The target is an AAA+ ATPase domain-containing protein with this sequence: MTSKRVGVRSLREELPEVLREVSETGQPVTVTRHGQPMATIVPGVPAPLSARPRIIALTSLKGGVGKTTLTMHLAAAIAQTGEAVVVLDADEEVSALRWQQHAQAEGVTLPFRVQAADRNSLMRQARQLAQAGQTVVIDTPPNNREVLKSAATVADVVLVPVLPTGMDIDRLATTLELLADLEAALPRFNYAIVLNRFDARKGMAHEANAALNSHPRLETVVRSLSAYEKVFGGSPTELAQFREIWEEILGAMGGPA

The binder is a 123-residue nanobody (VHH) that starts as: QVQLQESGGGLVQPGGSLRLSCAASGDTFRIYAMGWYRQAPGHQRELVAVKDNEGNTKYTESVKGRFTISRDNARKMVYLQMNSLKPEDTAVYYCNADVRNSPSGRGISYNYWGQGTQVTVSS

Modelled complex:
């Protein structure tokens, strides 16, 4: 494969296309001025998975799966370890930001902060926070493939909550198809399904659990607790399952190098 | 913590054959599945073939009957035998390893990629 060269003046006009080509093909482009090499544009390189994960995204195809509650509890559990944590609220309804605002109005201090993100800045904001030593938890809008892809592109791990109901299990095939498409399309895509609102007393919960056994899914399930339904605007305190989730994420990144 | 190295790409005439190889190193006992993907200019990366620890295989429709994936688990190798090559098969081919924190196939799916090897079917 011959190396591609582009002049500085041409690059001003062609930059988006050059970046797209480098990203898609992996082939470097040498930037020249007066025939002299100045710089080389190379593909972005994901951090090795042996590094501690810095960016976790929660994504879903369907609203109402408890994603924001999971986001806030996971963030609190991570903060409990002494990590500096930021929640990026990319949801159009800004549920995580509203939660923080409500907590502040009630005099409740969250162990992390919530920051707004939009689809145009999400990846940049997440990367900048991670580079500054923050652990980032991204709350994404439901059923928004563009934002989901942006979050998946930047995340070290993507968590996909599903509910143990007939409707959510019926939609599992669609979710798995999307995950397969993302896996093929993204240079790095690490993910697991999380079974949320598990209630062992219900037959459908056991059917849902069995249906997920052969798929990438966390061993940890999130039980249906009344505390999760009542906590909006307060500090998350029922953290045991979320500490388990965090430990599962950390263990999957491997042992000592 | 899995490193992948592809080899075997090159230029071949339509109707010809190539055999791609991929060697995995590092924390390879946690590999659940290995496979091949390809990306042609202007297209998204697509699955070509994958083989899991249980011996199950999956192929994209356009290569069924022409391509065969195999694994040598002792050497941590995956191979793609490509027969009856067509100009449409021209792409960069990437080795993939799907690493899980459980040998049962549960846990987080972590995807590792090689740097790719070019296959060009001349026309």
């Amino acid at each position: 494969m011959t190396s591609k060269r582009v002049g500085v003046r041409s690059l001003r006009e062609e930059l988006p296309e050059v970046l797209r080509e480098v990203s898609e093909t992996g082939q470097p482009v040498t930037v020249t001025r007066h025939g002299q090499p100045m710089a080389t544009i190379v593909p972005g390189v994901p951090a090795p998975l042996s590094a501690r994960p810095r960016i976790i995204a929660l994504t879903s195809l369907k609203g109402g799966v408890g994603k924001t509650t999971l986001t806030m509890h996971l963030a609190a559990a991570i903060a409990q370890t002494g990590e500096a944590v930021v929640v990026l609220d990319a949801d159009e309804e800004v549920s995580a930001l509203r939660w923080q605002q409500h907590a502040q109005a009630e005099g409740v201090t969250l162990p992390f902060r919530v920051q707004a993100a939009d689809r145009n800045s999400l990846m940049r904001q997440a990367r900048q926070l991670a580079q500054a030593g923050q652990t980032v938890v991204i709350d994404t809008p439901p059923n928004n493939r563009e934002v989901l892809k942006s979050a998946a592109t930047v995340a070290d791990v993507v968590l996909v909550p599903v509910l143990p109901t007939g409707m959510d299990i019926d939609r599992l095939a669609t979710t798995l198809e999307l995950l397969a498409d993302l896996e093929a399309a993204l240079p790095r895509f690490n993910y697991a399904i999380v079974l949320n609102r598990f209630d062992a007393r219900k037959g459908m919960a056991h059917e849902a659990n069995a249906a997920l056994n052969s798929h990438p899914r966390l061993e940890t399930v999130v039980r249906s607790l009344s505390a999760y339904e009542k906590v909006f605007g307060g500090s998350p305190t029922e953290l045991a399952q979320f500490r388990e989730i965090w430990e599962e994420i950390l263990g999957a990144m491997g042992g000592p190098a | 913590q899995v490193q992948l190295q592809e080899s075997g790409g090159g230029l071949v005439q339509p109707g010809g054959s190539l055999r791609l190889s991929c060697a995995a190193s590092g924390d390879t006992f946690r590999i659940y599945a290995m496979g091949w993907y390809r990306q042609a200019p202007g297209h998204q990366r697509e699955l070509v073939a994958v083989k899991d620890n249980e011996g199950n295989t999956k192929y994209t429709e356009s290569v069924k009957g022409r391509f065969t994936i195999s694994r040598d688990n002792a050497r941590k190798m995956v191979y793609l035998q490509m027969n009856s090559l067509k100009p449409e098969d021209t792409a960069v081919y990437y080795c993939n390893a799907d690493v899980r924190n459980s040998p049962s196939g549960r846990g987080i799916s972590y995807n590792y990629w090689g740097q790719g090897t070019q296959v060009t079917v001349s026309s």

The target site includes a strand running through N190, Y191 and A192, the loops at L186–F189 and N213–E219, and helices bearing E183, I249, A252 and M253. Residues are numbered sequentially along each chain, without an antibody numbering scheme. All structures here are modeled, and every effect on binding is an estimate that no experiment has checked.

Each variant is made from, and compared with, the best design so far, called the template. The first template is the starting nanobody, which the model cannot place reliably on the target.

## Variant 1: R106D

R106D swaps a positive side chain in the binder's CDR3 loop for a short, negative one. With the template unplaced, R106 has no known partners. The mutation is predicted to be damaging. The variant has no reliable placement either, so contacts cannot explain the result.

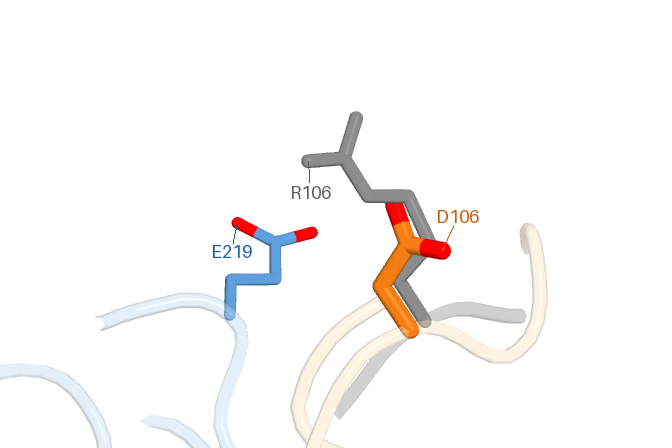
R106D near target E219, with the old binder overlaid on the new pose; the old side chain is gray, the new one orange and target residues blue. In every panel, a dashed line is a polar contact in that particular model; the text follows the consensus of the predictions, so the two can differ.

## Variant 2: I108W

I108W replaces a branched hydrophobic residue in CDR3, also without assigned contacts, with the largest aromatic one. Computed binding goes down. The binder's position remains uncertain, so excess bulk is only a guess at the cause.

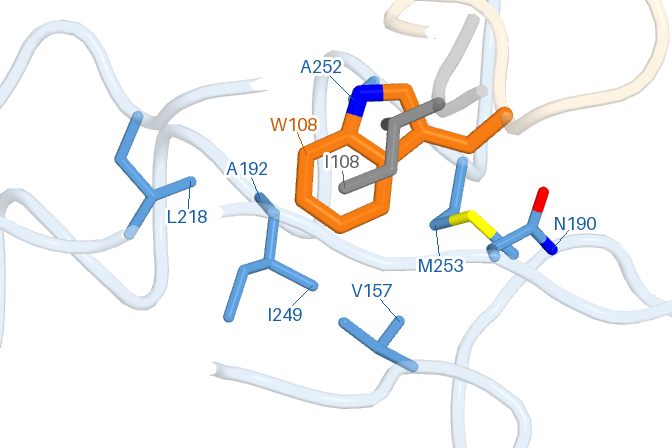
I108W in an overlay of the old binder on the new pose, with target residues including V157, A192, L218 and I249.

## Variant 3: R106G

R106G removes the arginine side chain altogether and frees the backbone. This variant is less likely to bind, by the model, and again settles into no dependable pose. Both replacements of R106 give up a long, positive side chain, which may be what matters.

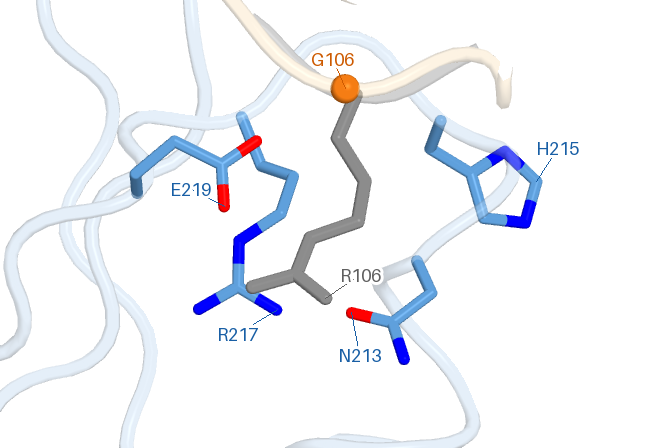
R106G with target N213, H215, R217 and E219, the old binder overlaid on the new pose.

## Variant 4: G107H

G107H puts an imidazole ring on the neighboring CDR3 glycine, whose partners are likewise unknown. The change is computed to be unfavorable. No trustworthy interface emerges to show why, and the starting nanobody remains the template.

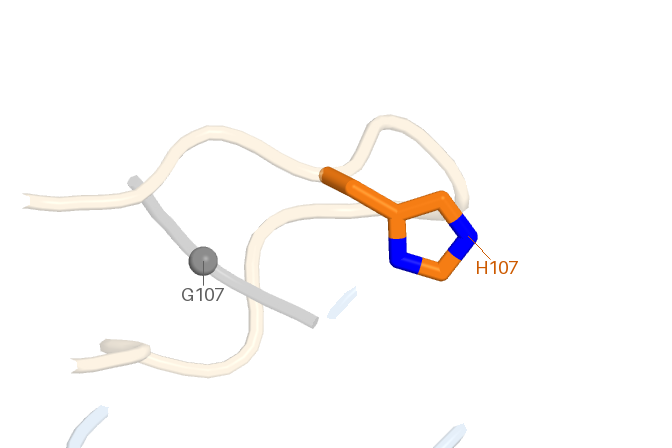
G107H, with the old binder overlaid on the new pose and no target residue near enough to draw.

## Variant 5: F29S+S109R

F29S trades an aromatic residue in CDR1 for a small polar one, while S109R adds a long, positive side chain to CDR3. Neither original residue has defined contacts. Together they are predicted to boost binding greatly, and the variant becomes the template.

The nanobody now has a credible pose. Its R109 forms a salt bridge with target E183 and packs against that residue, Y191 and P216. The main chain of R109 also hydrogen-bonds to that of Y191, tying CDR3 to the target strand. S29 makes no lasting contact with the target. R109 is thus the more obvious explanation, but the mutations arrive together, and an indirect effect of F29S cannot be excluded.

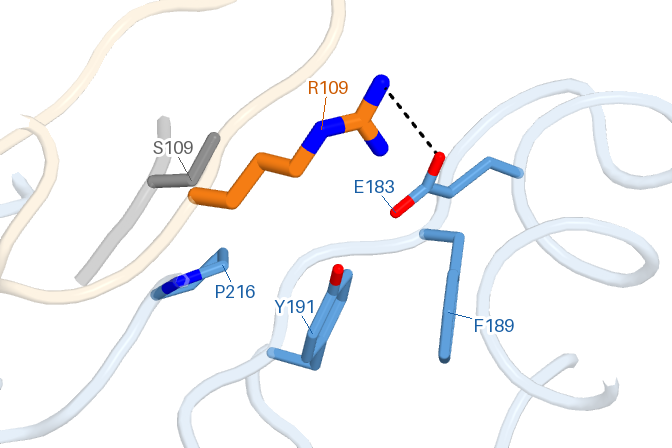
S109R with target E183, F189, Y191 and P216.

## Variant 6: Y110F

Y110F removes the hydroxyl from a CDR3 ring that rests against target N190, A252 and M253. The mutation is predicted to be advantageous and is carried forward.

F110 keeps the same packing partners, and elsewhere binder R106 gains a hydrogen bond to target N213. The alanine and methionine side chains are nonpolar, so phenylalanine probably preserves the fit while avoiding the cost of burying a hydroxyl.

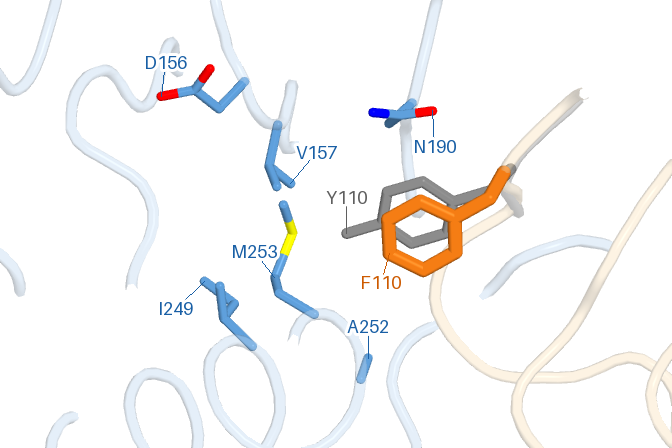
Y110F with target residues including N190, A252 and M253.

## Variant 7: G107F

G107F adds a large hydrophobic side chain where the template's glycine makes a main-chain hydrogen bond with the backbone of target R217. Computed binding goes down sharply.

The model can no longer place the binder with confidence. Glycine fits tight spaces and adopts backbone angles that are difficult for other residues, and this close approach to the target may need either property.

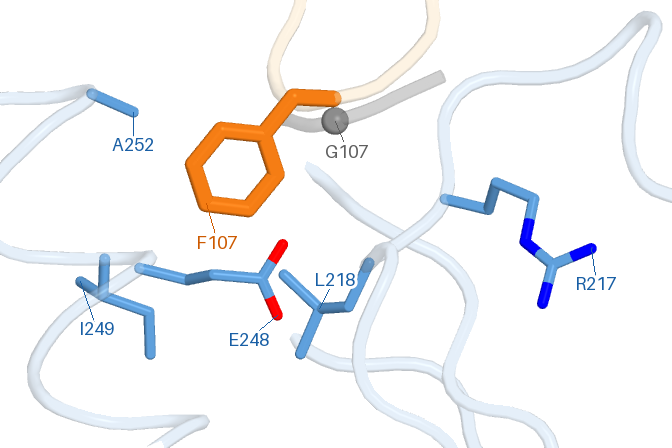
G107F with target R217, L218, E248, I249 and A252.

## Variant 8: R106K

In the template, binder R106 hydrogen-bonds to target N213 and forms a salt bridge with E219, while lying near the similarly charged R217. R106K keeps the charge but changes the group that carries it. The mutation is predicted to be tolerated, with no clear gain, so the template keeps arginine.

K106 retains both the hydrogen bond and the salt bridge, and also packs against N213. A long, positive side chain appears to be enough here. That agrees with the poorer predictions for aspartate and glycine, although those came from a binder without a settled pose.

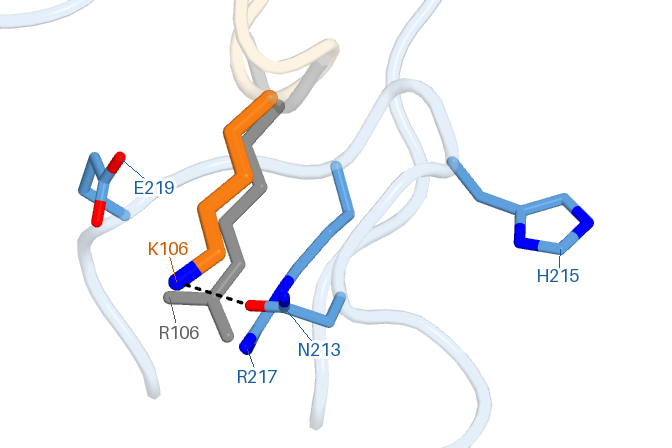
R106K with target N213, H215, R217 and E219.

## Variant 9: R100K+S104D

Both mutations lie in CDR3. R100K alters a residue that packs against target P216, and S104D adds negative charge to one that only grazes N213 and S214. The pair is computed to be strongly unfavorable.

K100 hardly reaches P216, and D104 sits near the negative target residue E219. In the binder's framework, R45 also loses its hydrogen bonds to the backbone of target A184 and L186. Poorer packing and charge repulsion could both contribute, and this variant cannot separate them.

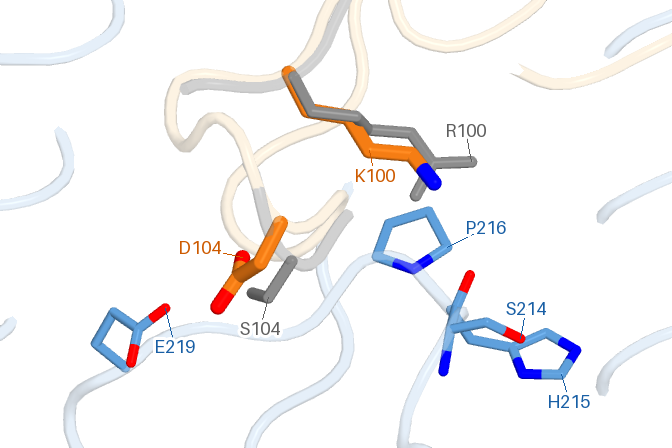
R100K+S104D with target S214, H215, P216 and E219.

## Variant 10: Y32W+G107P

Y32W enlarges a CDR1 residue that just brushes target S214. G107P places a rigid ring at the glycine bonded to the backbone of target R217. The combination is much less likely to bind, by the model.

No reliable pose remains. Proline restricts the backbone and has no amide hydrogen to donate, which makes it a plausible cause, but Y32W may share the responsibility.

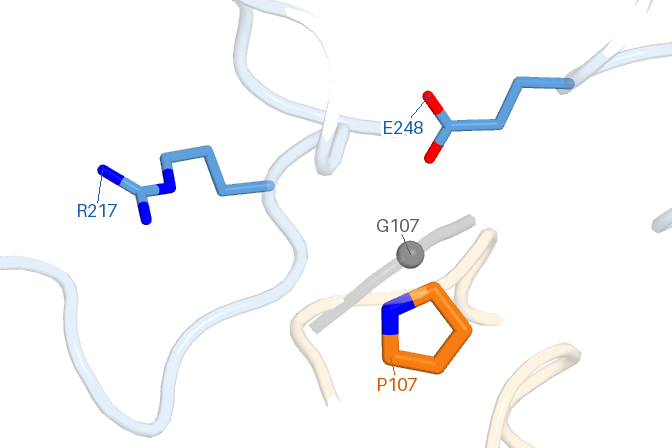
G107P with target R217 and E248, the variant overlaid on the earlier design's pose.

## Variant 11: G107E

G107E introduces a flexible, negative side chain at the same backbone contact with target R217. It is predicted to diminish binding severely.

The pose again becomes uncertain. Although glutamate could in principle pair with an arginine, it fares as poorly as phenylalanine, suggesting that the difficulty lies in having a side chain here at all.

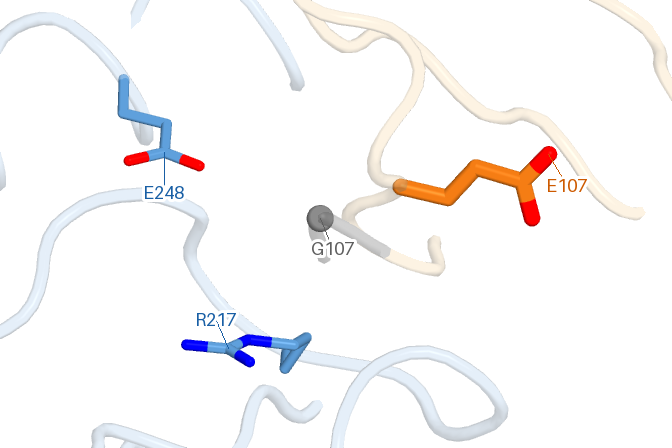
G107E with target R217 and E248.

## Variant 12: R109K

The template's R109 forms a salt bridge with target E183, packs against Y191 and P216, and hydrogen-bonds to the backbone of F189 and Y191. R109K substitutes lysine's amine for the guanidinium group. Computed binding is essentially unchanged, and arginine stays.

K109 preserves the salt bridge, the packing and the main-chain bond with Y191, but not the bond to F189. That bond seems dispensable as long as a long, positive side chain reaches E183.

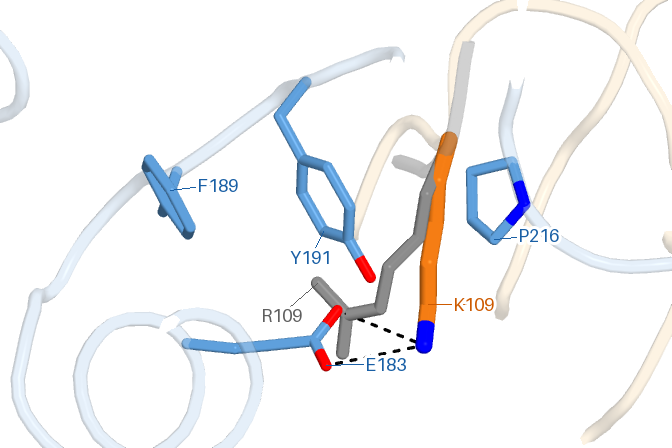
R109K with target E183, F189, Y191 and P216.

## Variant 13: F110W

F110W enlarges the binder ring that lies against target N190, A252 and M253. The mutation is predicted to be damaging.

W110 still meets N190 and M253 but exchanges A252 for V157. Binder R45 loses its bonds to the backbone of target A184 and L186, hinting that the larger ring shifts the nanobody. With tyrosine also ranking below phenylalanine, this spot seems to prefer a compact, wholly nonpolar ring.

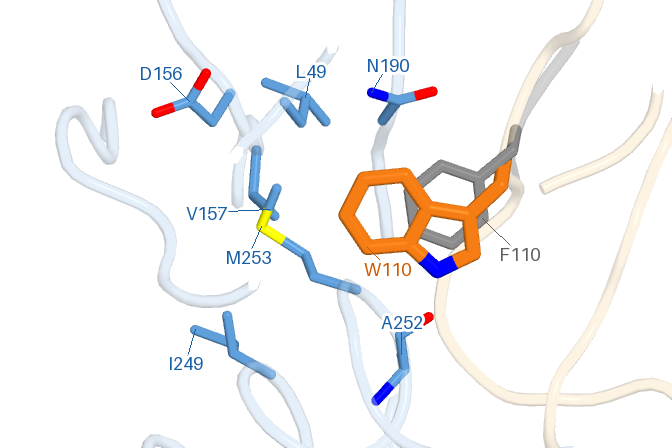
F110W with target residues including V157, N190, A252 and M253.

## Variant 14: N111D

Binder N111, in CDR3, hydrogen-bonds to the backbone of target F189. N111D keeps nearly the same shape while adding a negative charge. The change is computed to be favorable, and this variant becomes the template.

D111 keeps the bond to F189, packs against R188 and F189, and uses its own backbone to hydrogen-bond with N190. The closer fit probably helps. Attraction to the positive R188 may also contribute, though no salt bridge is seen.

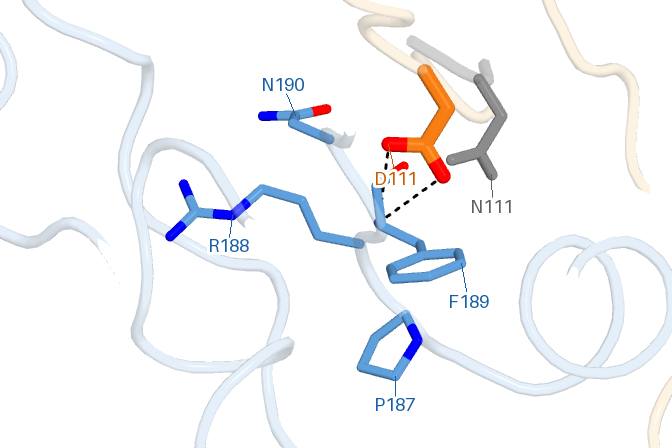
N111D with target P187, R188, F189 and N190.

## Variant 15: G107P

G107P now appears alone, in a template where the glycine still bonds to the backbone of target R217. Computed binding drops steeply.

The model loses its confident placement of the binder, so proline is enough to do this without Y32W. Every replacement tried for G107 has ranked below it, consistent with a need for glycine's small size or backbone freedom.

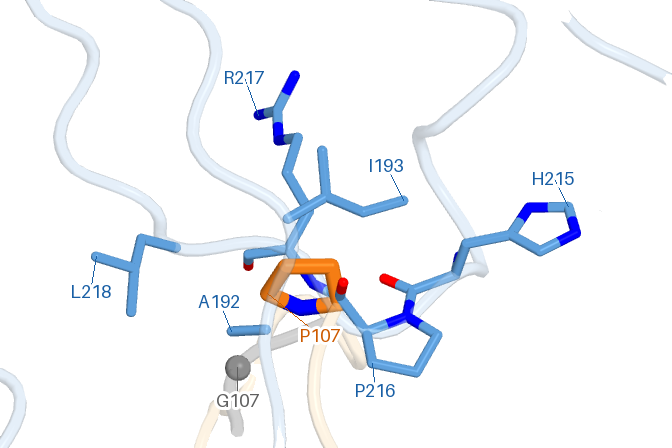
G107P with target residues including P216, R217 and L218, the variant overlaid on the earlier design's pose.

## The resulting design

The best design is variant 14, which carries F29S+S109R+Y110F+N111D. It is predicted to bind far better than the starting nanobody and has a confidently modeled interface.

Its sequence is: QVQLQESGGGLVQPGGSLRLSCAASGDTSRIYAMGWYRQAPGHQRELVAVKDNEGNTKYTESVKGRFTISRDNARKMVYLQMNSLKPEDTAVYYCNADVRNSPSGRGIRFDYWGQGTQVTVSS

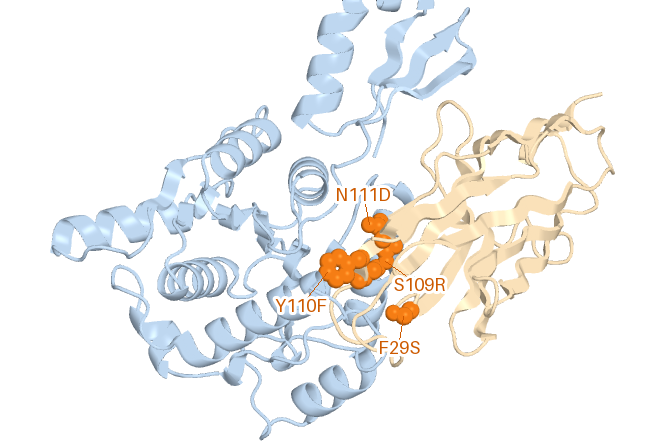
The whole complex, with the target pale blue, the binder pale orange and side chains that differ from the start as orange spheres.

## What the predictions favor

The modeled interface centers on binder residues 106–111. The predictions favor a long, positive side chain at 106, facing target N213 and E219, and another at 109, facing E183; arginine and lysine both serve. They favor glycine at 107, against the backbone of target R217, phenylalanine at 110, beside A252 and M253, and aspartate at 111, beside R188 and F189. Binder I108 sits in a hydrophobic patch formed by target V157, Y191, A192, L218, I249 and A252, although its only alternative, tryptophan, was tried before a pose was established. Binder R100 adds packing on target P216, and framework R45 bonds to the backbone of A184 and L186.

The predictions argue most consistently against any side chain at 107. They also disfavor tyrosine or tryptophan at 110, the R100K+S104D pair and, on weaker evidence, removing the positive charge at 106 or enlarging 108.